Q: What is the target, and where does the antibody sit?

A: It is a HicB-like antitoxin from a toxin-antitoxin system, possibly just one domain. The site spans an acidic helix with exposed hydrophobic side chains, neighbouring strands and loops.

Q: The target sequence is: MEETYRFSAVVQKEGKWYVSWCPELDIASQGETIEEAIENLKEALELYLEDEDAQIPAAGQVFTTTVEVSSHAKTSHPVSS

The starting antibody Fv is: VH: QVQLVQSGAEVKKPGSSVKVSCKASGGTSNRYVISWVRQAPGQGLEWMGWIITTKGKTNYAQKFQGRVIITADESSNTAYMELNSLKSEDTAVYYCAKLKVEPNYDEGGPRAKVFDIWGQGTMVTVSS VL: DIVLTQTPLSLPVSLGDQASISCRSSQSLLLLKGSYQLHWYLQKPGQSPKLLIYKVSNRFSGVPDRFSGSGSGTDFTLKISRVEAEDLGVYFCSQSLNPKSFTFGAGTKLELK

This is the structural model for those sequences.
């Protein structure tokens, strides 16, 4: 029986690479585009789940939000490339 | 304990194909990710591709795209690697290896992808 | 593809010596949280490769503590504090940044003088 699992995916740009990360399992990958980084992360998750020792974390344990913080004005810096 | 047992040595002529088998036994399931890695005499290791045996999903190293076909037979718990259009440069020992993503993780940083169990290797000699 | 360059290619030693093997990557192997996807394998004479160290410094099950790994960025080192006869063979570094490409160094042969 095939089951579908849902995991969080966080993508951030690191220079020319996009780094993708699944917080629940601490599995990560990278790509030259967001789409490639997500596809590579999905494959890494598939590789993990095929191991008989793989453990599935409890659902719904990752939450994301934004927070607003005040500070004195900063000069913007170029995004590293 | 999972063990990987490969088919025997082969001697092939240039232009032909070879198909090497890798049987997994001793585990509690028939679900594996099997990679193929080759080693030319006196040389280093070269990853060729992997297969998720239950899904038939594959990825191939760019160097072997179009020449390698990796398959699996779930009923016999056996993976296969077929290399076509053989040249003398393809003379090598061909290993299958189990690809494992760290399951017992308590270190900082993302889980590693490693080859933790290897077959005994299959010598393929390509000569005229 | 990511190229891994090992030095030296041959390392003659006496039993009991310290040994040091270097691996340099063509790009950073960092994948998050200061963690690098650099691994070491040992192939003893006549045997298949075996996993020795993963993620730079973690010893695989059954690996003696005389083996240690270090490094960051693109430069990595495997050290053996006191070489034993069972340590002889070829050492390979490897990287696994993404599931579509795995590469190995050319190997370093640890052999008796």
């Amino acid at each position: 029986m095939e089951e579908t699992y849902r995991f969080s995916a966080v993508v951030q740009k690191e220079g020319k690479w996009y780094v993708s990360w699944c917080p629940e399992l601490d599995i990560a990958s990278q790509g030259e585009t967001i789409e490639e980084a997500i596809e590579n992360l999905k494959e890494a998750l598939e590789l993990y789940l095929e191991d008989e020792d793989a453990q599935i974390p409890a659902a719904g344990q990752v939450f994301t939000t934004t927070v607003e913080v005040s500070s004195h004005a900063k000069t913007s810096h170029p995004v590293s490339s | 304990q999972v063990q990987l047992v490969q088919s025997g040595a082969e001697v092939k002529k240039p232009g032909s194909s070879v198909k090497v088998s890798c049987k997994a036994s001793g585990g509690t399931s028939n679900r594996y990710v099997i990679s193929w890695v080759r080693q030319a005499p006196g040389q280093g290791l070269e990853w060729m591709g992997w297969i998720i045996t239950t899904k038939g999903k594959t990825n191939y190293a760019q160097k072997f795209q179009g020449r390698v076909i990796i398959t699996a037979d779930e009923s016999s718990n056996t993976a296969y690697m077929e290399l076509n259009s053989l040249k003398s440069e393809d003379t090598a020992v061909y290993y299958c290896a189990k690809l494992k993503v760290e399951p017992n993780y308590d270190e900082g940083g993302p889980r590693a992808k490693v080859f933790d169990i290897w077959g005994q290797g299959t010598m393929v000699t390509v000569s005229s | 593809d990511i190229v891994l360059t090992q030095t030296p290619l041959s390392l003659p030693v006496s039993l009991g010596d310290q040994a040091s093997i270097s691996c340099r990557s063509s790009q950073s192997l960092l994948l998050l949280k200061g963690s690098y996807q650099l691994h070491w394998y040992l192939q003893k004479p006549g045997q298949s490769p075996k996993l020795l160290i993963y993620k730079v410094s973690n010893r695989f099950s059954g690996v003696p503590d005389r083996f240690s790994g270090s490094g960051s960025g693109t430069d990595f080192t495997l050290k053996i504090s006191r070489v034993e006869a069972e340590d002889l063979g070829v050492y390979f570094c490897s990287q696994s940044l993404n599931p579509k490409s795995f590469t190995f160094g050319a190997g370093t042969k640890l052999e008796l003088k």

How should I read the results?

A: All structures and binding effects are computed, and none has been tested experimentally. Numbering runs sequentially along each chain.

Q: How does the first step, VH I52V + VH P110Q + VL L97M, affect recognition?

A: Predicted recognition suffers greatly, so the start remains the running best. Originally, VH I52 rests against target L47 and E50, VH P110 against target A28, and VL L97 against target Q30. The variant yields no reliable binding arrangement, so the responsible mutation is unclear.

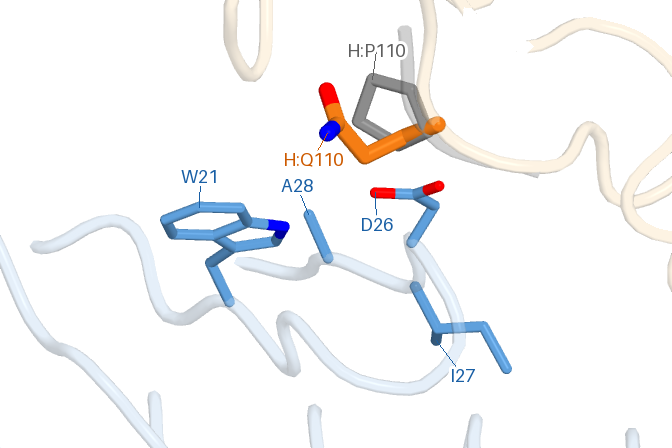
VH P110Q near target W21, D26, I27 and A28, with the old side chain gray, the new one orange and target residues blue. The close-ups each come from a single predicted structure, whose polar contacts are dashed; the discussion ignores those that don't recur across predictions.

Q: Does VH T54S lose or gain affinity?

A: It gains predicted affinity and becomes the running best. Serine keeps threonine's hydrogen bond to target E50 and adds a backbone one, while neighbouring VH T53 starts bonding to E50 too. Removing the methyl group probably lets this loop settle closer.

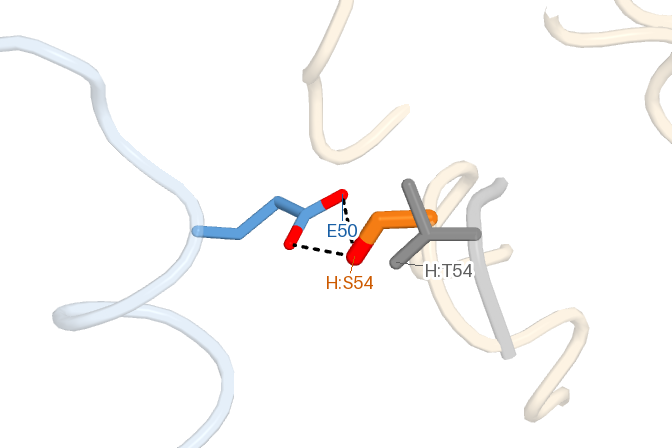
VH T54S beside target E50.

Q: What is VH T53V + VH K113E + VL K33G likely to do to binding?

A: Likely diminish it sharply, so it is discarded. Valine lacks the hydroxyl of VH T53, and that position's bonds to target E50 vanish. VL G33 loses lysine's contact with target W21 and salt bridge to target D26. VH E113 barely reaches the target but brings negative charge toward an acidic surface. Any of these could contribute.

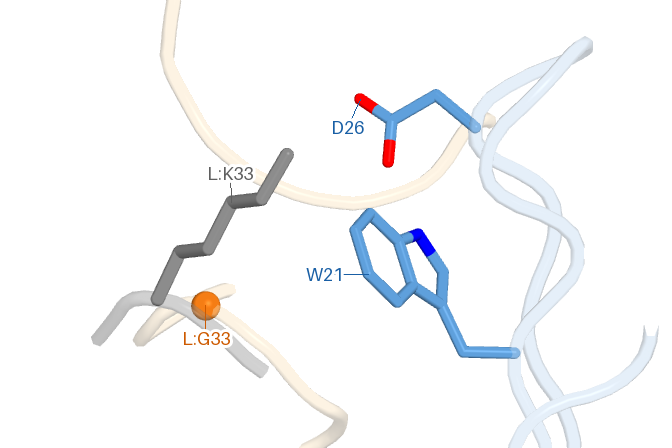
VL K33G near target W21 and D26.

Q: How does VH N59H + VH K100N + VH Y105R affect recognition?

A: Predicted recognition is essentially unchanged, and the running best stays. VH H59 loses the hydrogen bond to target E43, and VH N100 the salt bridges to target D51 and D53. VH R105 replaces a hydrogen bond to target D26 with a salt bridge, which may compensate.

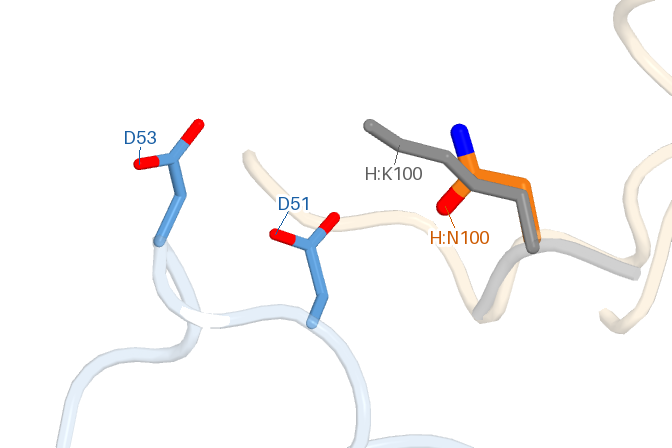
VH K100N near target D51 and D53.

Q: Does VH I52H + VH R111Y + VL L31V lose or gain affinity?

A: It loses a great deal of predicted affinity and is dropped. Previously, VH I52 lies against the target helix, VH R111 hydrogen-bonds to the backbone of target L25 and D26, and VL L31 covers target A28 and S29. New rings and a shortened side chain may fit poorly, but the modelled complex is too uncertain to tell.

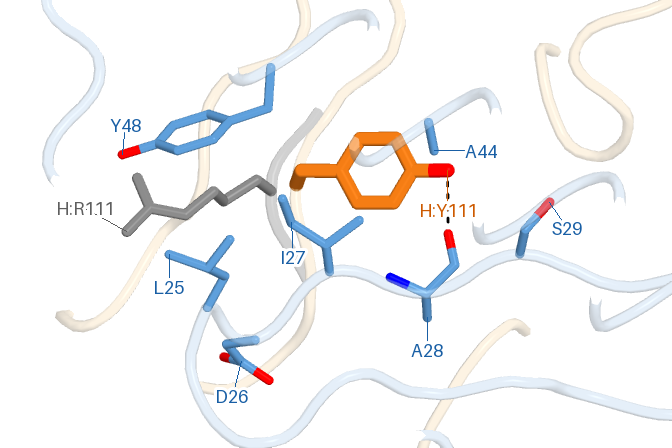
VH R111Y near target L25, D26, I27 and Y48.

Q: What is VH R111K likely to do?

A: Likely nothing, so the running best stands. Lysine, also long and positive, preserves the bonds to target L25 and D26 and the packing against target I27 and Y48. VH Y105 loses touch with target D26 at no apparent cost.

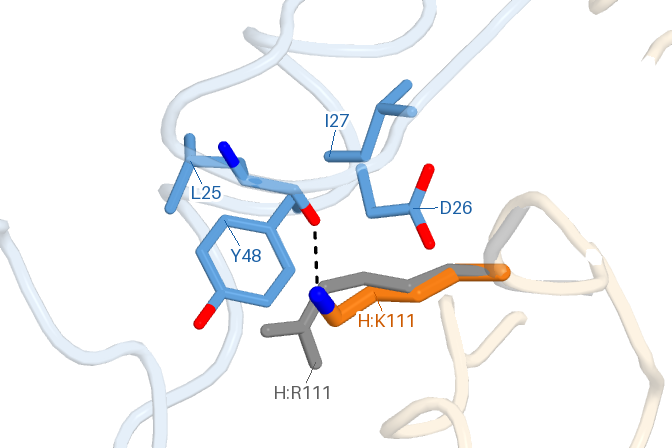
VH R111K among target L25, D26, I27 and Y48.

Q: How does VL L97I affect recognition?

A: It looks essentially the same in the model and is not adopted. Both isomers lie against target Q30, and a new hydrogen bond from VL Q27 to that residue brings no evident benefit.

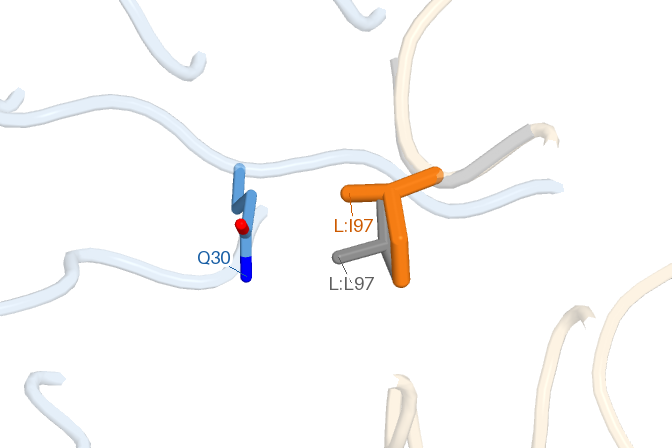
VL L97I beside target Q30.

Q: Does VH I52F + VH G109S + VL L32Y lose or gain affinity?

A: It loses predicted affinity and is set aside. VL Y32 retains contact with target V19 and W21 and adds a hydrogen bond to target Q12, while VH 109 still only grazes target D26. VH F52 keeps its helix contacts, but nearby VH V33, W50 and T53 lose some of theirs, suggesting that the ring crowds them.

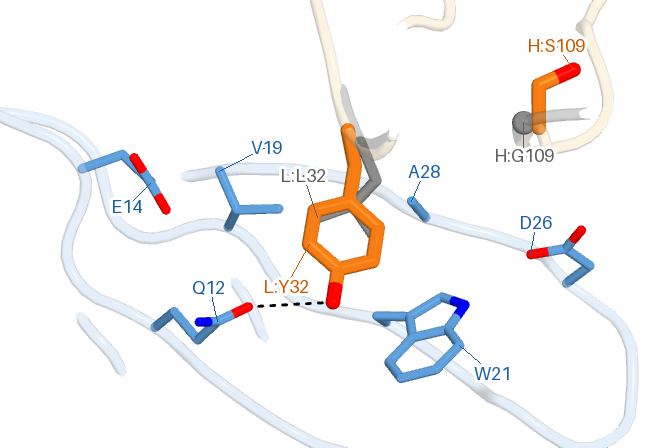
VL L32Y and VH G109S near target Q12, V19, W21 and D26.

Q: What is VH V33A likely to do?

A: Likely nothing, and valine stays. Alanine hardly reaches target L47 and E50, which valine presses against, so that packing appears dispensable.

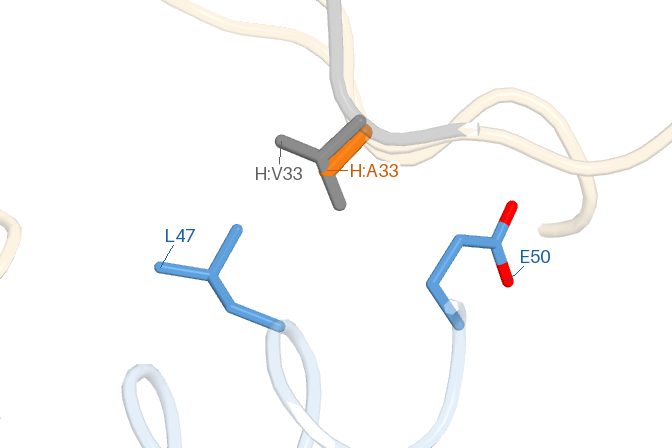
VH V33A near target L47 and E50.

Q: How does VH S54Y + VH K55R + VL K100R affect recognition?

A: Predicted recognition suffers, so none is kept. The arginines preserve the salt bridges, VH R55 to target E46 and VL R100 to target E43, and VH R55 adds one to target E2. However, VH Y54 bonds to the backbone of target M1 instead of E50, and VH T53 also releases E50, plausibly the main cost.

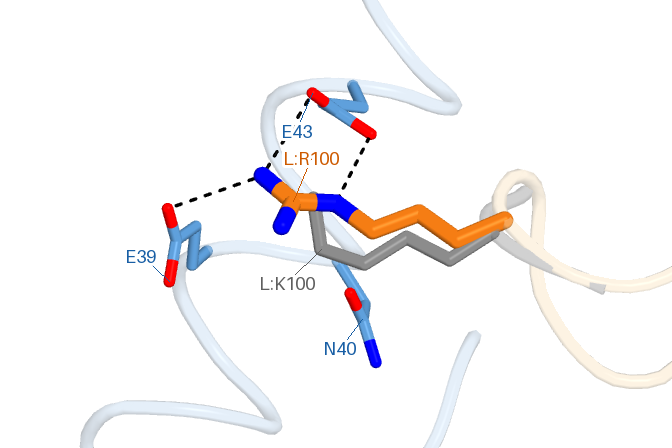
VL K100R near target E39, N40 and E43.

Q: Does VH R31K + VH K55L + VH K113I lose or gain affinity?

A: It gains predicted affinity and becomes the running best. VH K31 still leans on target E50, VH L55 trades a salt bridge to target E46 for packing against target E2, and VH I113 sits loosely near target A44 and L47. An uncharged side chain may suit that hydrophobic spot, but the contacts do not clearly explain the gain.

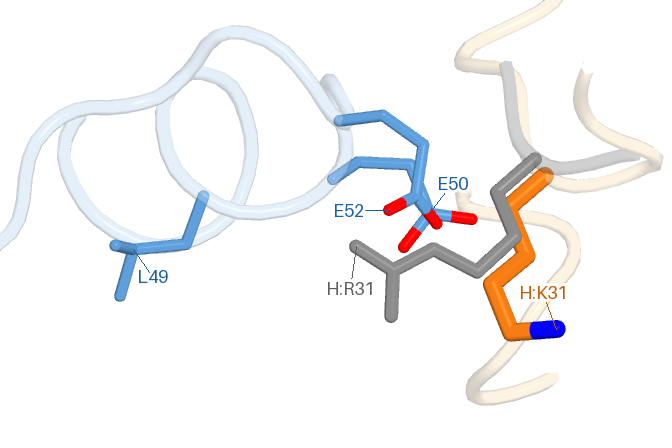
VH R31K near target L49, E50 and E52.

Q: What is VH E102I + VH R111K + VL N98T likely to do?

A: Likely enhance binding, and all three are carried forward. VL T98 settles against target Q30, which asparagine only brushes. VH 102 has no lasting contact either way, though removing its charge may ease repulsion from the acidic target. VH K111 keeps arginine's contacts and was neutral alone, which points tentatively to the other two.

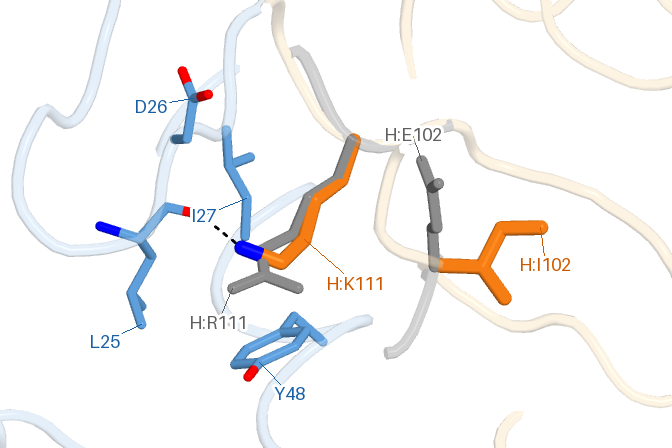
VH R111K and VH E102I, with target L25, D26, I27 and Y48.

Q: How does VH I52V + VL L32I + VL L97I affect recognition?

A: Predicted recognition barely changes, so the running best stays. VH V52 keeps contact with target E50 but loses E46 and L47. VL I32 shifts from target V19 toward A28 while still touching W21, and VL I97 moves closer to target Q30. This tolerance suggests VH I52V alone does not explain the first step.

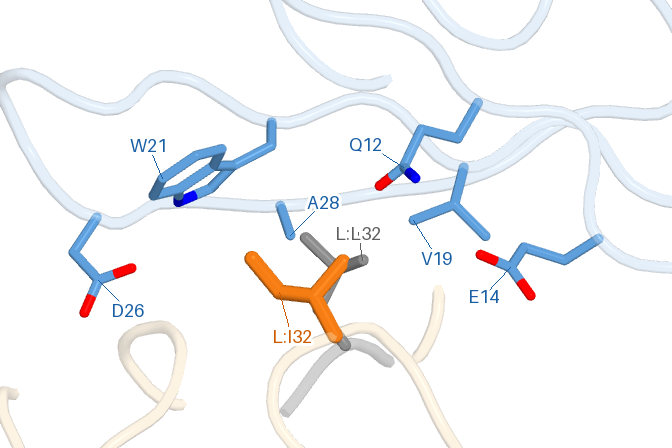
VL L32I near target V19, W21 and A28.

Q: Does VH L99I lose or gain affinity?

A: Neither, by prediction, so leucine stays. Both hydrophobic side chains meet target L47. Extra contacts elsewhere, including a salt bridge from VH K98 to target D51, bring no clear advantage.

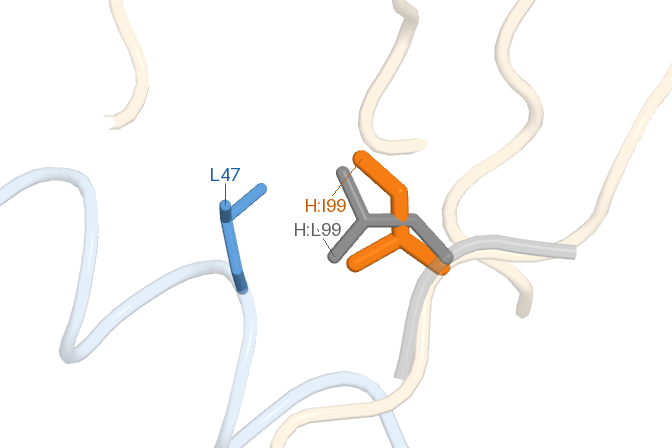
VH L99I beside target L47.

Q: What is VH W50H + VH S54Q + VH K57L likely to do?

A: Likely diminish binding, so it is rejected. VH H50 loses tryptophan's packing against target E43 and L47, VH Q54 retains only the backbone bond to target E50, and VH L57 gives up salt bridges to target E39, E43 and E46. All loosen contact with the helix, so the blame may be shared.

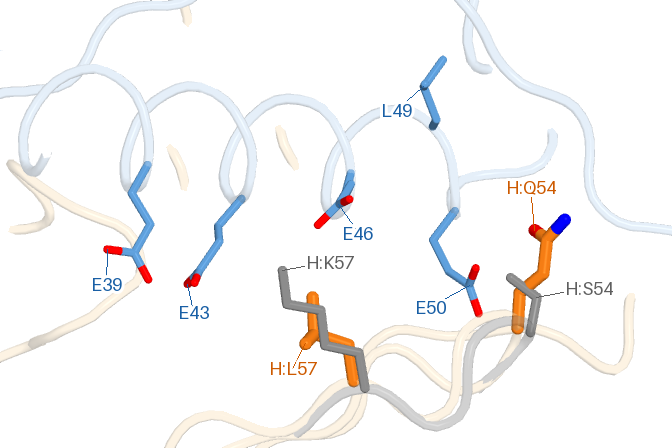
VH K57L and VH S54Q near target E39, E43, E46 and E50.

Q: How does VH G109N + VL L31A + VL L32I affect recognition?

A: Predicted recognition suffers, and the running best stands. VH N109 gains a backbone hydrogen bond to target D26, and VL I32 repeats its previously tolerated shift. VL A31 loses leucine's coverage of target A28, S29 and Q30, making it the likeliest cause.

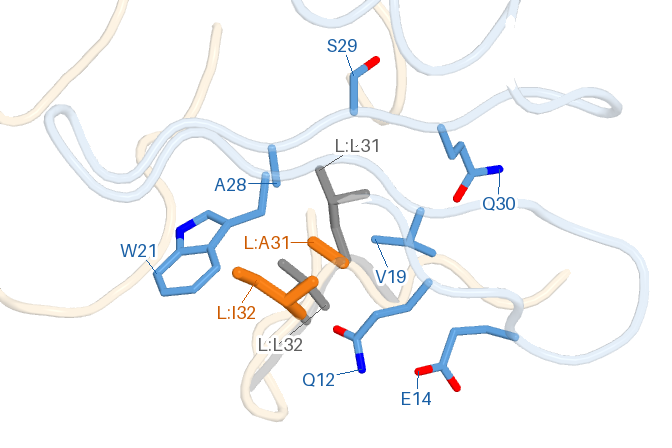
VL L32I and VL L31A near target V19, W21, A28, S29 and Q30.

Q: Which design is best overall?

A: The one carrying VH R31K + T54S + K55L + E102I + R111K + K113I and VL N98T. It is predicted to bind far better than the start, with moderate confidence in the interface.

Its sequence is: VH: QVQLVQSGAEVKKPGSSVKVSCKASGGTSNKYVISWVRQAPGQGLEWMGWIITSLGKTNYAQKFQGRVIITADESSNTAYMELNSLKSEDTAVYYCAKLKVIPNYDEGGPKAIVFDIWGQGTMVTVSS VL: DIVLTQTPLSLPVSLGDQASISCRSSQSLLLLKGSYQLHWYLQKPGQSPKLLIYKVSNRFSGVPDRFSGSGSGTDFTLKISRVEAEDLGVYFCSQSLTPKSFTFGAGTKLELK

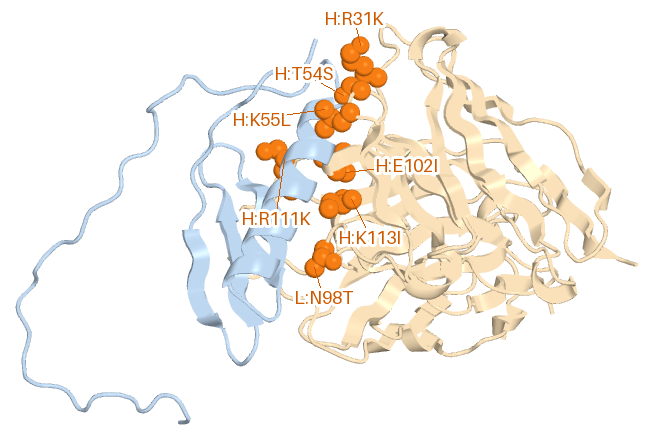
The final complex, with the target pale blue, the binder pale orange and side chains that differ from the start as orange spheres.

Q: What does this target want from a binder?

A: The predictions favor small hydroxyl side chains at VH 53 and 54 around target E50, with serine at 54 the only gain isolated to one mutation. They also favor hydrophobic cover for target L47 from VH W50, I52, L99 and V101, and for the target strands from VL L31 and L32. Lysine or arginine suits VH 111, and lysines at VH 57 and VL 33 meet target acids, although not every salt bridge is needed.

Changes to avoid, on the less certain evidence of combined mutations, are rings at VH 52, larger residues at VH 54, shorter ones at VL 31, and added negative charge facing this acidic site.